Target, a NUDIX domain-containing protein from Bacillota: MLDKKITDSFVFRQGEPQYISRISRYGARGILLNAKKQVALMYMRNKGLYKLPGGGIDENETKEEAFTREVKEETGYHCHIISYLGSIEEHKLEKNFLHISYCFLAETVGKKGSLHLTKKEKSLGFKHQWFSIDEAIKMMEKSISSCNQYGMLFTLTRDKTILEYYKEEMDRDGDIA

Starting minibinder, 76 residues: MSEVERIFEGYVEALDLLEELWDYVEENYPEGDPEGIRLIRLLEAGYIALDRVMDALDYSDEEVEARAKAVRKARR

Computed backbone of the complex, before any changes:
């Protein structure tokens, strides 16, 4: 099960890991598969970067409800959660900000419906695209190598870590099955 | 009031104005109207400009969302 603590030392490959105790935000995100077993990434046109679908957990919902809501809003698809992958913590020491992400594996159900992007997301040109797992990981690697912004590097590193965990689980299951 | 609190109060104020103006345009211009389309493009540029400011201050999108929510909660 995924259980990862991402720190400044992990992202920047120097120093000792340092942790934040007060949680600043809870989120839900993950791997959404289509019928072809391709993974969804959200393209942010104005930034030229990719991330996994997901977002914050509202006060009146579970983490599962938040994930399915965010998927529907951002991609137009209803989805079925296949499994809970685990959690990732982002300890952003420079900003004194601890973000907890609950991570899911899901598949699309039915046809694409209408989107419910916020005005900000519309303005930034959010659009989902489908990739093989290997292509998705490469897109995240490219995004990380071209990014020098502290907060975004955590987002990109987090999402690459989730994709890599899923790929390892796929390879392990294929070997065992 | 801390510098971070002042930054996010200004950010929320700017966002609220952009959203109000966007709603006004959608309410007063039919879909496909050339002037309405032009106004929405200007509002989009406003959102992009605010996002660039927060990027330059080195905040992630998730951090911006969380801190803006905290500002709104404190105002009621």
């Amino acid at each position: 099960m995924l259980d990862k603590k991402i720190t400044d030392s992990f992202v920047f490959r120097q120093g000792e890991p340092q942790y934040i105790s007060r949680i600043s935000r809870y989120g839900a995100r993950g791997i959404l598969l289509n019928a072809k077993k391709q993974v969804a990434l959200m393209y942010m046109r104005n930034k030229g970067l990719y991330k996994l679908p997901g977002g914050g957990i509202d006060e009146n919902e579970t983490k599962e409800e938040a994930f399915t809501r965010e998927v529907k809003e951002e991609t137009g698809y209803h989805c079925h959660i296949i499994s809970y992958l685990g959690s990732i913590e982002e300890h952003k020491l420079e900003k004194n900000f601890l973000h907890i992400s609950y991570c899911f594996l899901a598949e699309t159900v039915g046809k694409k419906g209408s989107l419910h992007l916020t005005k900000k997301e519309k303005s930034l040109g959010f659009k989902h695209q489908w990739f093989s797992i290997d292509e998705a990981i490469k897109m995240m690697e490219k995004s990380i190598s071209s990014c020098n912004q502290y907060g975004m590097l955590f987002t990109l590193t987090r999402d690459k870590t989730i994709l890599e965990y899923y790929k390892e689980e796929m390879d392990r299951d294929g070997d065992i099955a | 009031m801390s510098e971070v609190e002042r930054i996010f109060e200004g950010y929320v104020e700017a966002l609220d104005l952009l959203e109000e103006l966007w709603d006004y345009v959608e309410e007063n211009y039919p879909e496909g109207d050339p002037e309405g389309i032009r106004l929405i493009r200007l509002l989009e540029a406003g959102y992009i400009a605010l996002d660039r400011v927060m990027d330059a201050l080195d905040y992630s999108d998730e951090e911006v969302e969380a801190r803006a929510k905290a500002v709104r909660k404190a105002r009621r």

The site is rich in positive charge. The binder's first two helices face target Lys119, Lys120 and Lys47, while a loop and the third helix reach Lys92, Arg25 and Arg158. Structures and binding outcomes alike come from a prediction model, and nothing is measured.

Below, spelled-out residues belong to the binder and three-letter names to the target. Each mutant is made from the baseline, the best design so far, and compared with it.

## Mutant 1

Q: What follows from glutamate 44 to glutamine, isoleucine 48 to histidine and serine 60 to glutamine?

A: The trio is predicted to weaken binding greatly. The original residues meet target Ser123, Asn46 and Lys92, respectively. The mutant cannot be placed reliably, so the cause stays unclear.

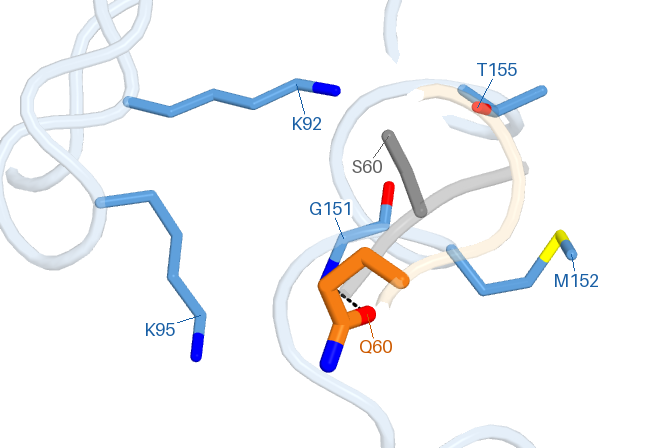
Serine 60 to glutamine near Lys92 and Gly151, with the old side chain gray, the new orange and target residues blue. In every panel, a dashed line is a polar contact in that particular model; the text counts only contacts that most of the models share.

## Mutant 2

Q: How about glutamate 63 to lysine and alanine 66 to tyrosine, in helix 3?

A: This is predicted to impair binding severely. Both originals rest against Phe97. No dependable complex emerges, but lysine may repel nearby Lys95, and tyrosine may crowd Arg25 and Phe97.

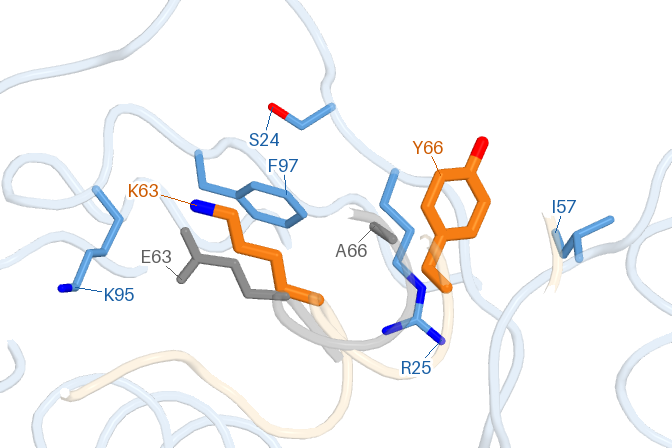
Glutamate 63 to lysine and alanine 66 to tyrosine, near Arg25, Lys95 and Phe97.

## Mutant 3

Q: What about tyrosine 11 to phenylalanine, glutamate 44 to proline and glutamate 62 to aspartate?

A: The combination is predicted to diminish binding. Position 11 still grazes Lys120. Position 62 trades a salt bridge with Lys51 for one with Arg25 and approaches negatively charged Glu90. Proline keeps the Ser123 contact but may strain helix 2.

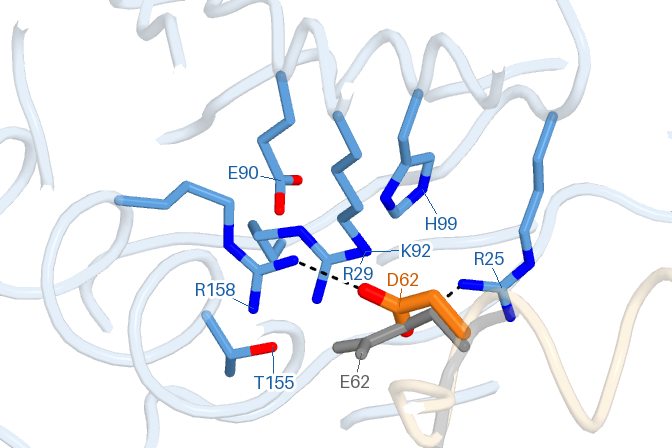
Glutamate 62 to aspartate, near Arg25, Glu90 and Arg158.

## Mutant 4

Q: And aspartate 55 to threonine with glutamate 62 to aspartate?

A: The pair is predicted to strengthen binding and becomes the baseline. In helix 2, threonine replaces a salt bridge to Lys47 with a hydrogen bond and lies against Gln149. Aspartate 62 again bridges Arg25 and Arg158, suggesting that mutant 3 suffered from its other changes.

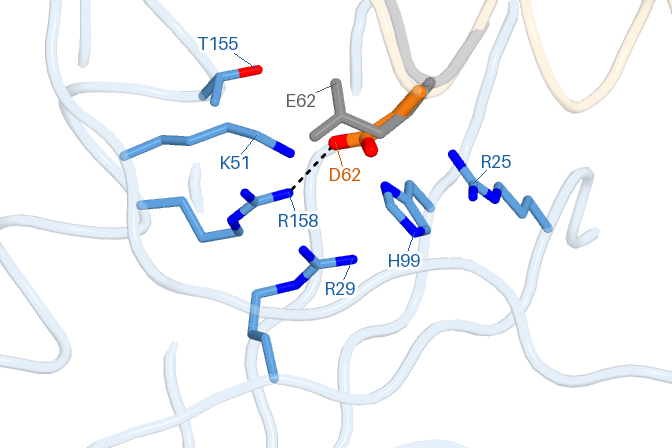
Glutamate 62 to aspartate, near Arg25, His99 and Arg158.

## Mutant 5

Q: Where do aspartate 58 to asparagine and aspartate 62 to glutamate lead?

A: They are predicted to weaken binding. Glutamate reaches Arg29 and Lys51 but gives up the Arg25 salt bridge. In the loop, position 58 loses its backbone hydrogen bond to Gln149 and its negative charge, which may matter on this positive surface.

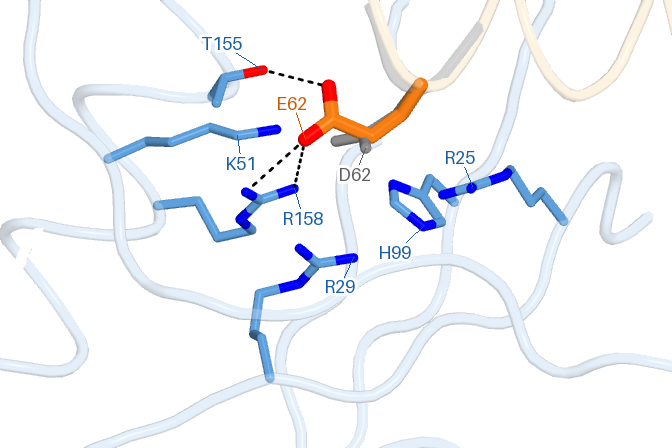
Aspartate 62 to glutamate, near Arg29, Lys51 and Arg158.

## Mutant 6

Q: What comes of glutamate 44 to glutamine and serine 60 to aspartate?

A: This mutant is predicted to improve binding, and both changes carry forward. Glutamine stays against Ser123. Position 60 turns its hydrogen bond with Lys92 into a salt bridge, and aspartate 62 also engages that lysine. These charge pairs plausibly outweigh hydrogen bonds lost nearby, including threonine 55's to Lys47.

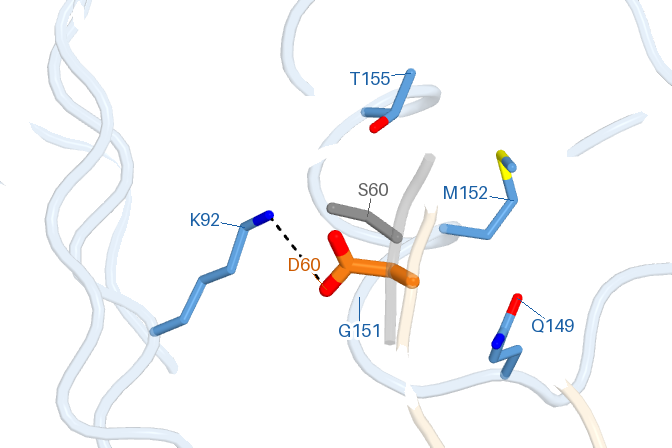
Serine 60 to aspartate, near Lys92 and Gly151.

## Mutant 7

Q: What if two acids swap lengths, aspartate 62 to glutamate and glutamate 65 to aspartate?

A: Predicted binding is essentially unchanged, so the baseline stays. Position 62 exchanges Arg25 for Arg158 as a salt-bridge partner, while 65 still pairs with Arg25. Charge appears to matter more than length here.

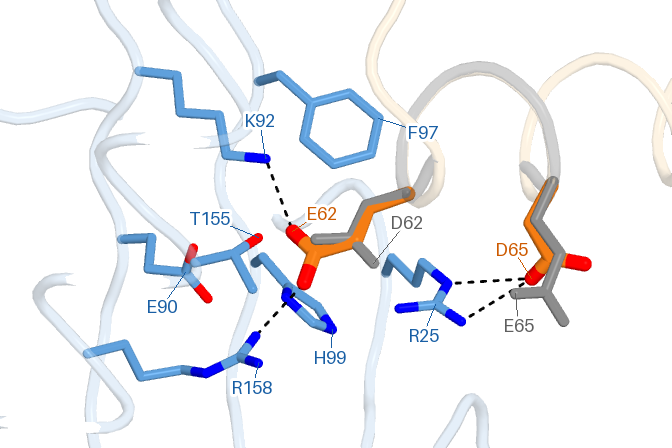
Aspartate 62 to glutamate and glutamate 65 to aspartate, near Arg25, Lys92 and Arg158.

## Mutant 8

Q: How do tryptophan 22 to aspartate and tyrosine 47 to glutamate fare?

A: They are predicted to diminish binding sharply. Both rings lay against Lys119, and tyrosine also covered Lys120 and Ser123. The new aspartate pairs with Lys119, but aspartate 23 loses that bridge, and position 47 covers less. Lysine has a long hydrocarbon stem, which probably suits rings better than small acids.

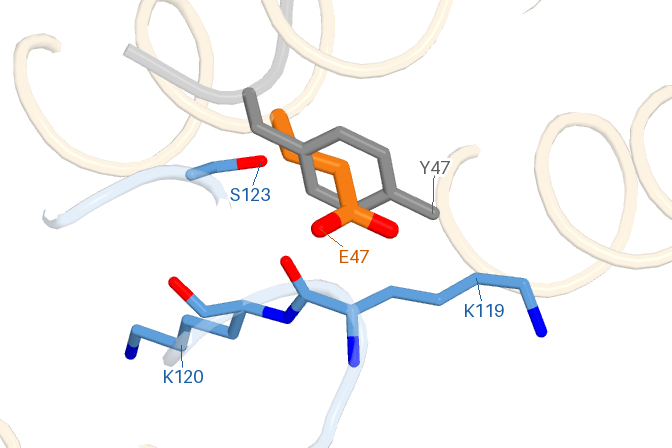
Tyrosine 47 to glutamate, near Lys119, Lys120 and Ser123.

## Mutant 9

Q: What happens with tyrosine 47 to arginine, isoleucine 48 to valine and glutamate 63 to serine?

A: Together they are predicted to impair binding heavily. The modelled arrangement is uncertain, but arginine would put positive charge beside Lys119 and Lys120, valine offers less surface to Asn46 and Ser123, and serine cannot keep the salt bridge to Lys95.

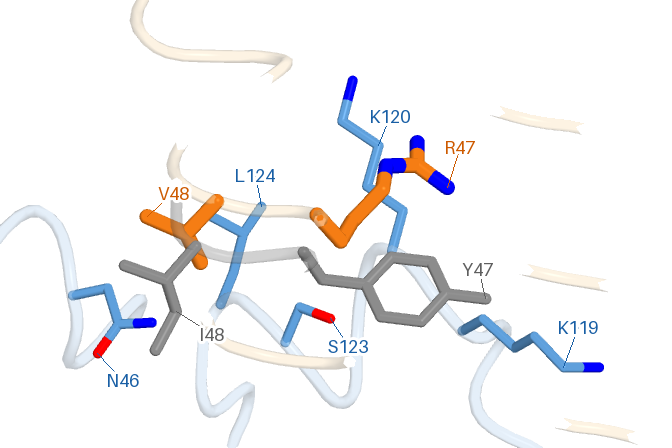
Tyrosine 47 to arginine and isoleucine 48 to valine, near Asn46, Lys119 and Lys120.

## Mutant 10

Q: What about aspartate 51 to methionine and aspartate 61 to tryptophan?

A: These changes are predicted to weaken binding drastically. The aspartates paired with Lys47 and Lys120, respectively, which bulky neutral residues cannot do. That is a likely explanation, though the mutant yields no trustworthy structure.

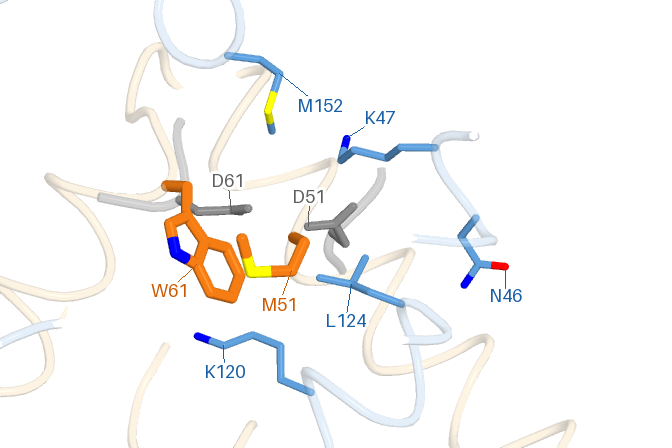
Aspartate 51 to methionine and aspartate 61 to tryptophan, near Lys47, Lys120 and Leu124.

## Mutant 11

Q: And leucine 15 to glutamate, tyrosine 47 to phenylalanine and aspartate 62 to glutamate?

A: The set is predicted to boost binding and becomes the baseline. Phenylalanine keeps tyrosine's packing, so the hydroxyl seems dispensable. Glutamate 15 brushes Lys120, glutamate 62 bridges Arg158 in place of Arg25, and tryptophan 22 gains contact with Lys122. No single change can claim the credit.

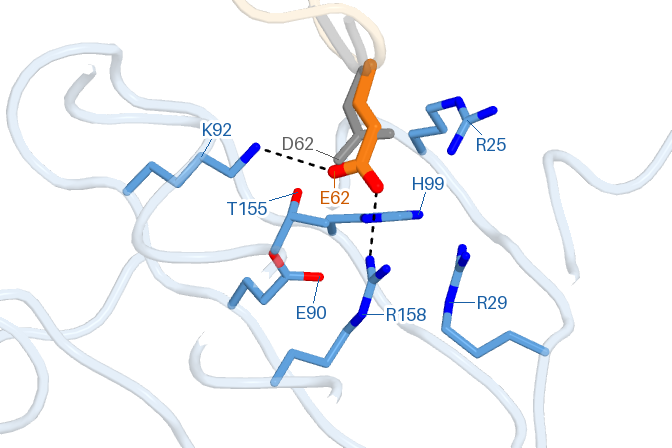
Aspartate 62 to glutamate, near Arg25, Lys92 and Arg158.

## Mutant 12

Q: What do aspartate 23 to asparagine and arginine 52 to proline do?

A: They are predicted to diminish binding greatly. The salt bridge from position 23 to Lys119 becomes a hydrogen bond, although other acids gain bridges. Position 52 only skims Asn46 either way, but proline may distort helix 2, and neighboring isoleucine 48 does lose its Asn46 contact.

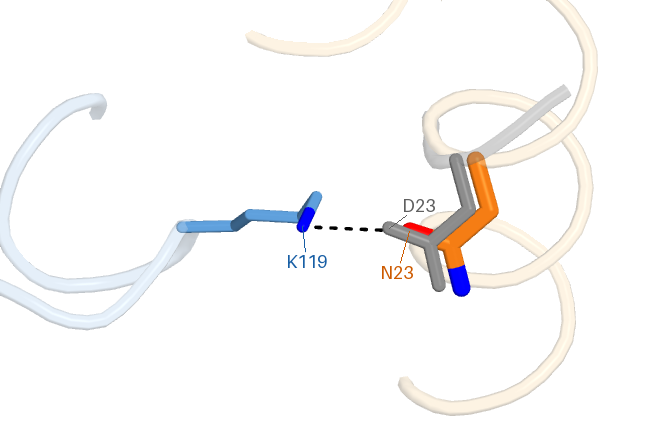
Aspartate 23 to asparagine, beside Lys119.

## Mutant 13

Q: How about aspartate 51 to alanine and glutamate 62 to tyrosine?

A: This pair is predicted to impair binding severely. Alanine gives up the Lys47 bridge and most of the Leu124 contact. Tyrosine fits against Arg25, His99 and Thr155 and hydrogen-bonds to Arg158, which apparently cannot offset the lost bridges to Lys47, Lys92 and Arg158.

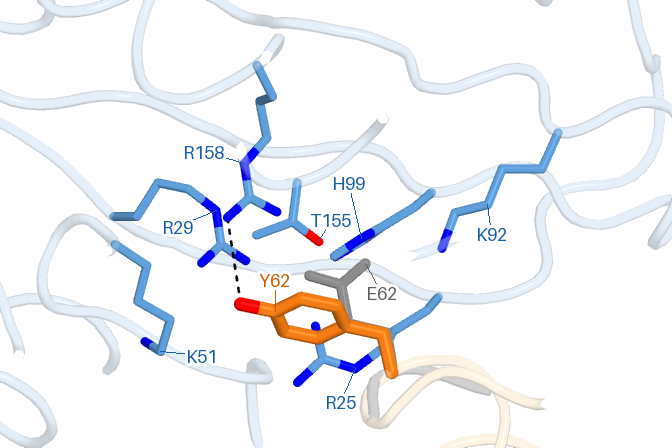
Glutamate 62 to tyrosine, near Arg25, His99, Thr155 and Arg158.

## Mutant 14

Q: What results from arginine 52 to asparagine, valine 64 to leucine and alanine 70 to glutamine?

A: The mutant is predicted to weaken binding. Before and after, position 52 grazes Asn46, 64 grazes Lys120, and 70 has no lasting partner. Aspartate 51 even gains a bridge to Lys120, so the contacts do not explain the decline.

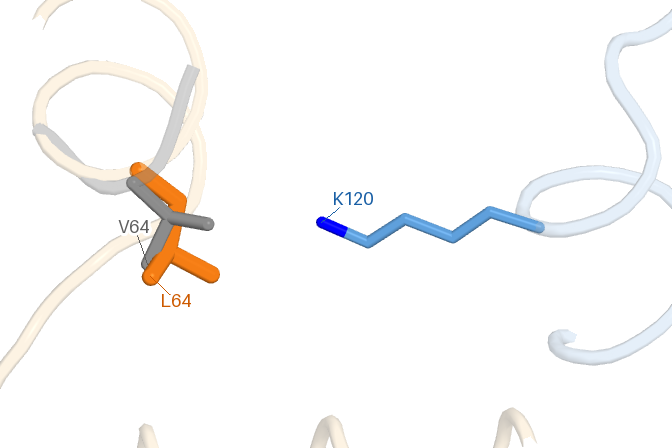
Valine 64 to leucine, beside Lys120.

## Mutant 15

Q: What follows from glutamate 13 to aspartate and isoleucine 48 to valine?

A: Predicted binding stays about level, and the baseline remains. Position 13 has no steady target contact in either form. The smaller valine releases Ser123 but keeps Asn46, suggesting it was not mutant 9's main problem.

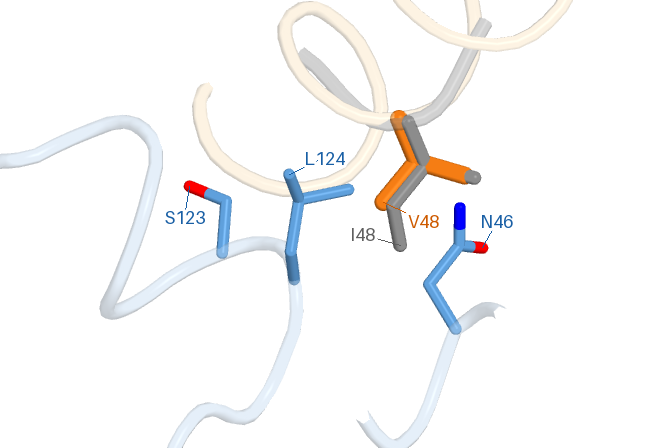
Isoleucine 48 to valine, near Asn46 and Ser123.

## What the target wants

The best design is mutant 11, predicted to improve binding greatly over the start: MSEVERIFEGYVEAEDLLEELWDYVEENYPEGDPEGIRLIRLLQAGFIALDRVMTALDYDDEEVEARAKAVRKARR

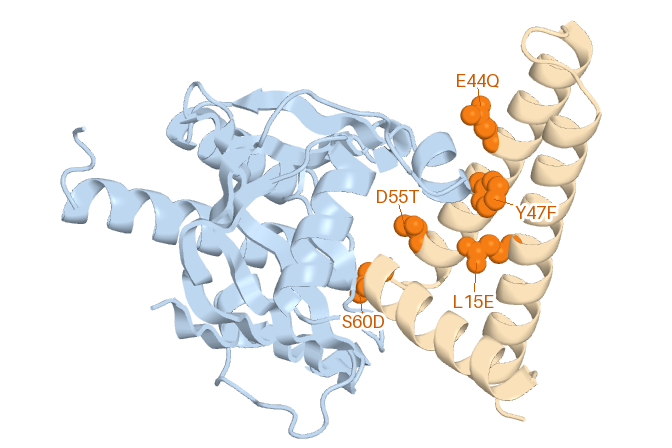
The final complex, with the target pale blue, the binder pale orange and side chains that differ from the start as orange spheres.

It carries glutamate 15, glutamine 44, phenylalanine 47, threonine 55 and aspartate 60, with position 62 back at glutamate.

Because changes came in groups, individual preferences are inferences. The predictions favor aromatic rings at binder positions 22 and 47, against the target's Lys119 patch. They favor acids at 23 for Lys119, 51 for Lys47, 60 for Lys92 and 61 for Lys120, with either acid at 62 and 65 near Arg25. Isoleucine or valine suits 48, and the best design keeps glutamate 63 and small alanine 66 against Phe97. The predictions argue against stripping those rings or acids, adding positive charge at 47 or 63, and putting proline in helix 2.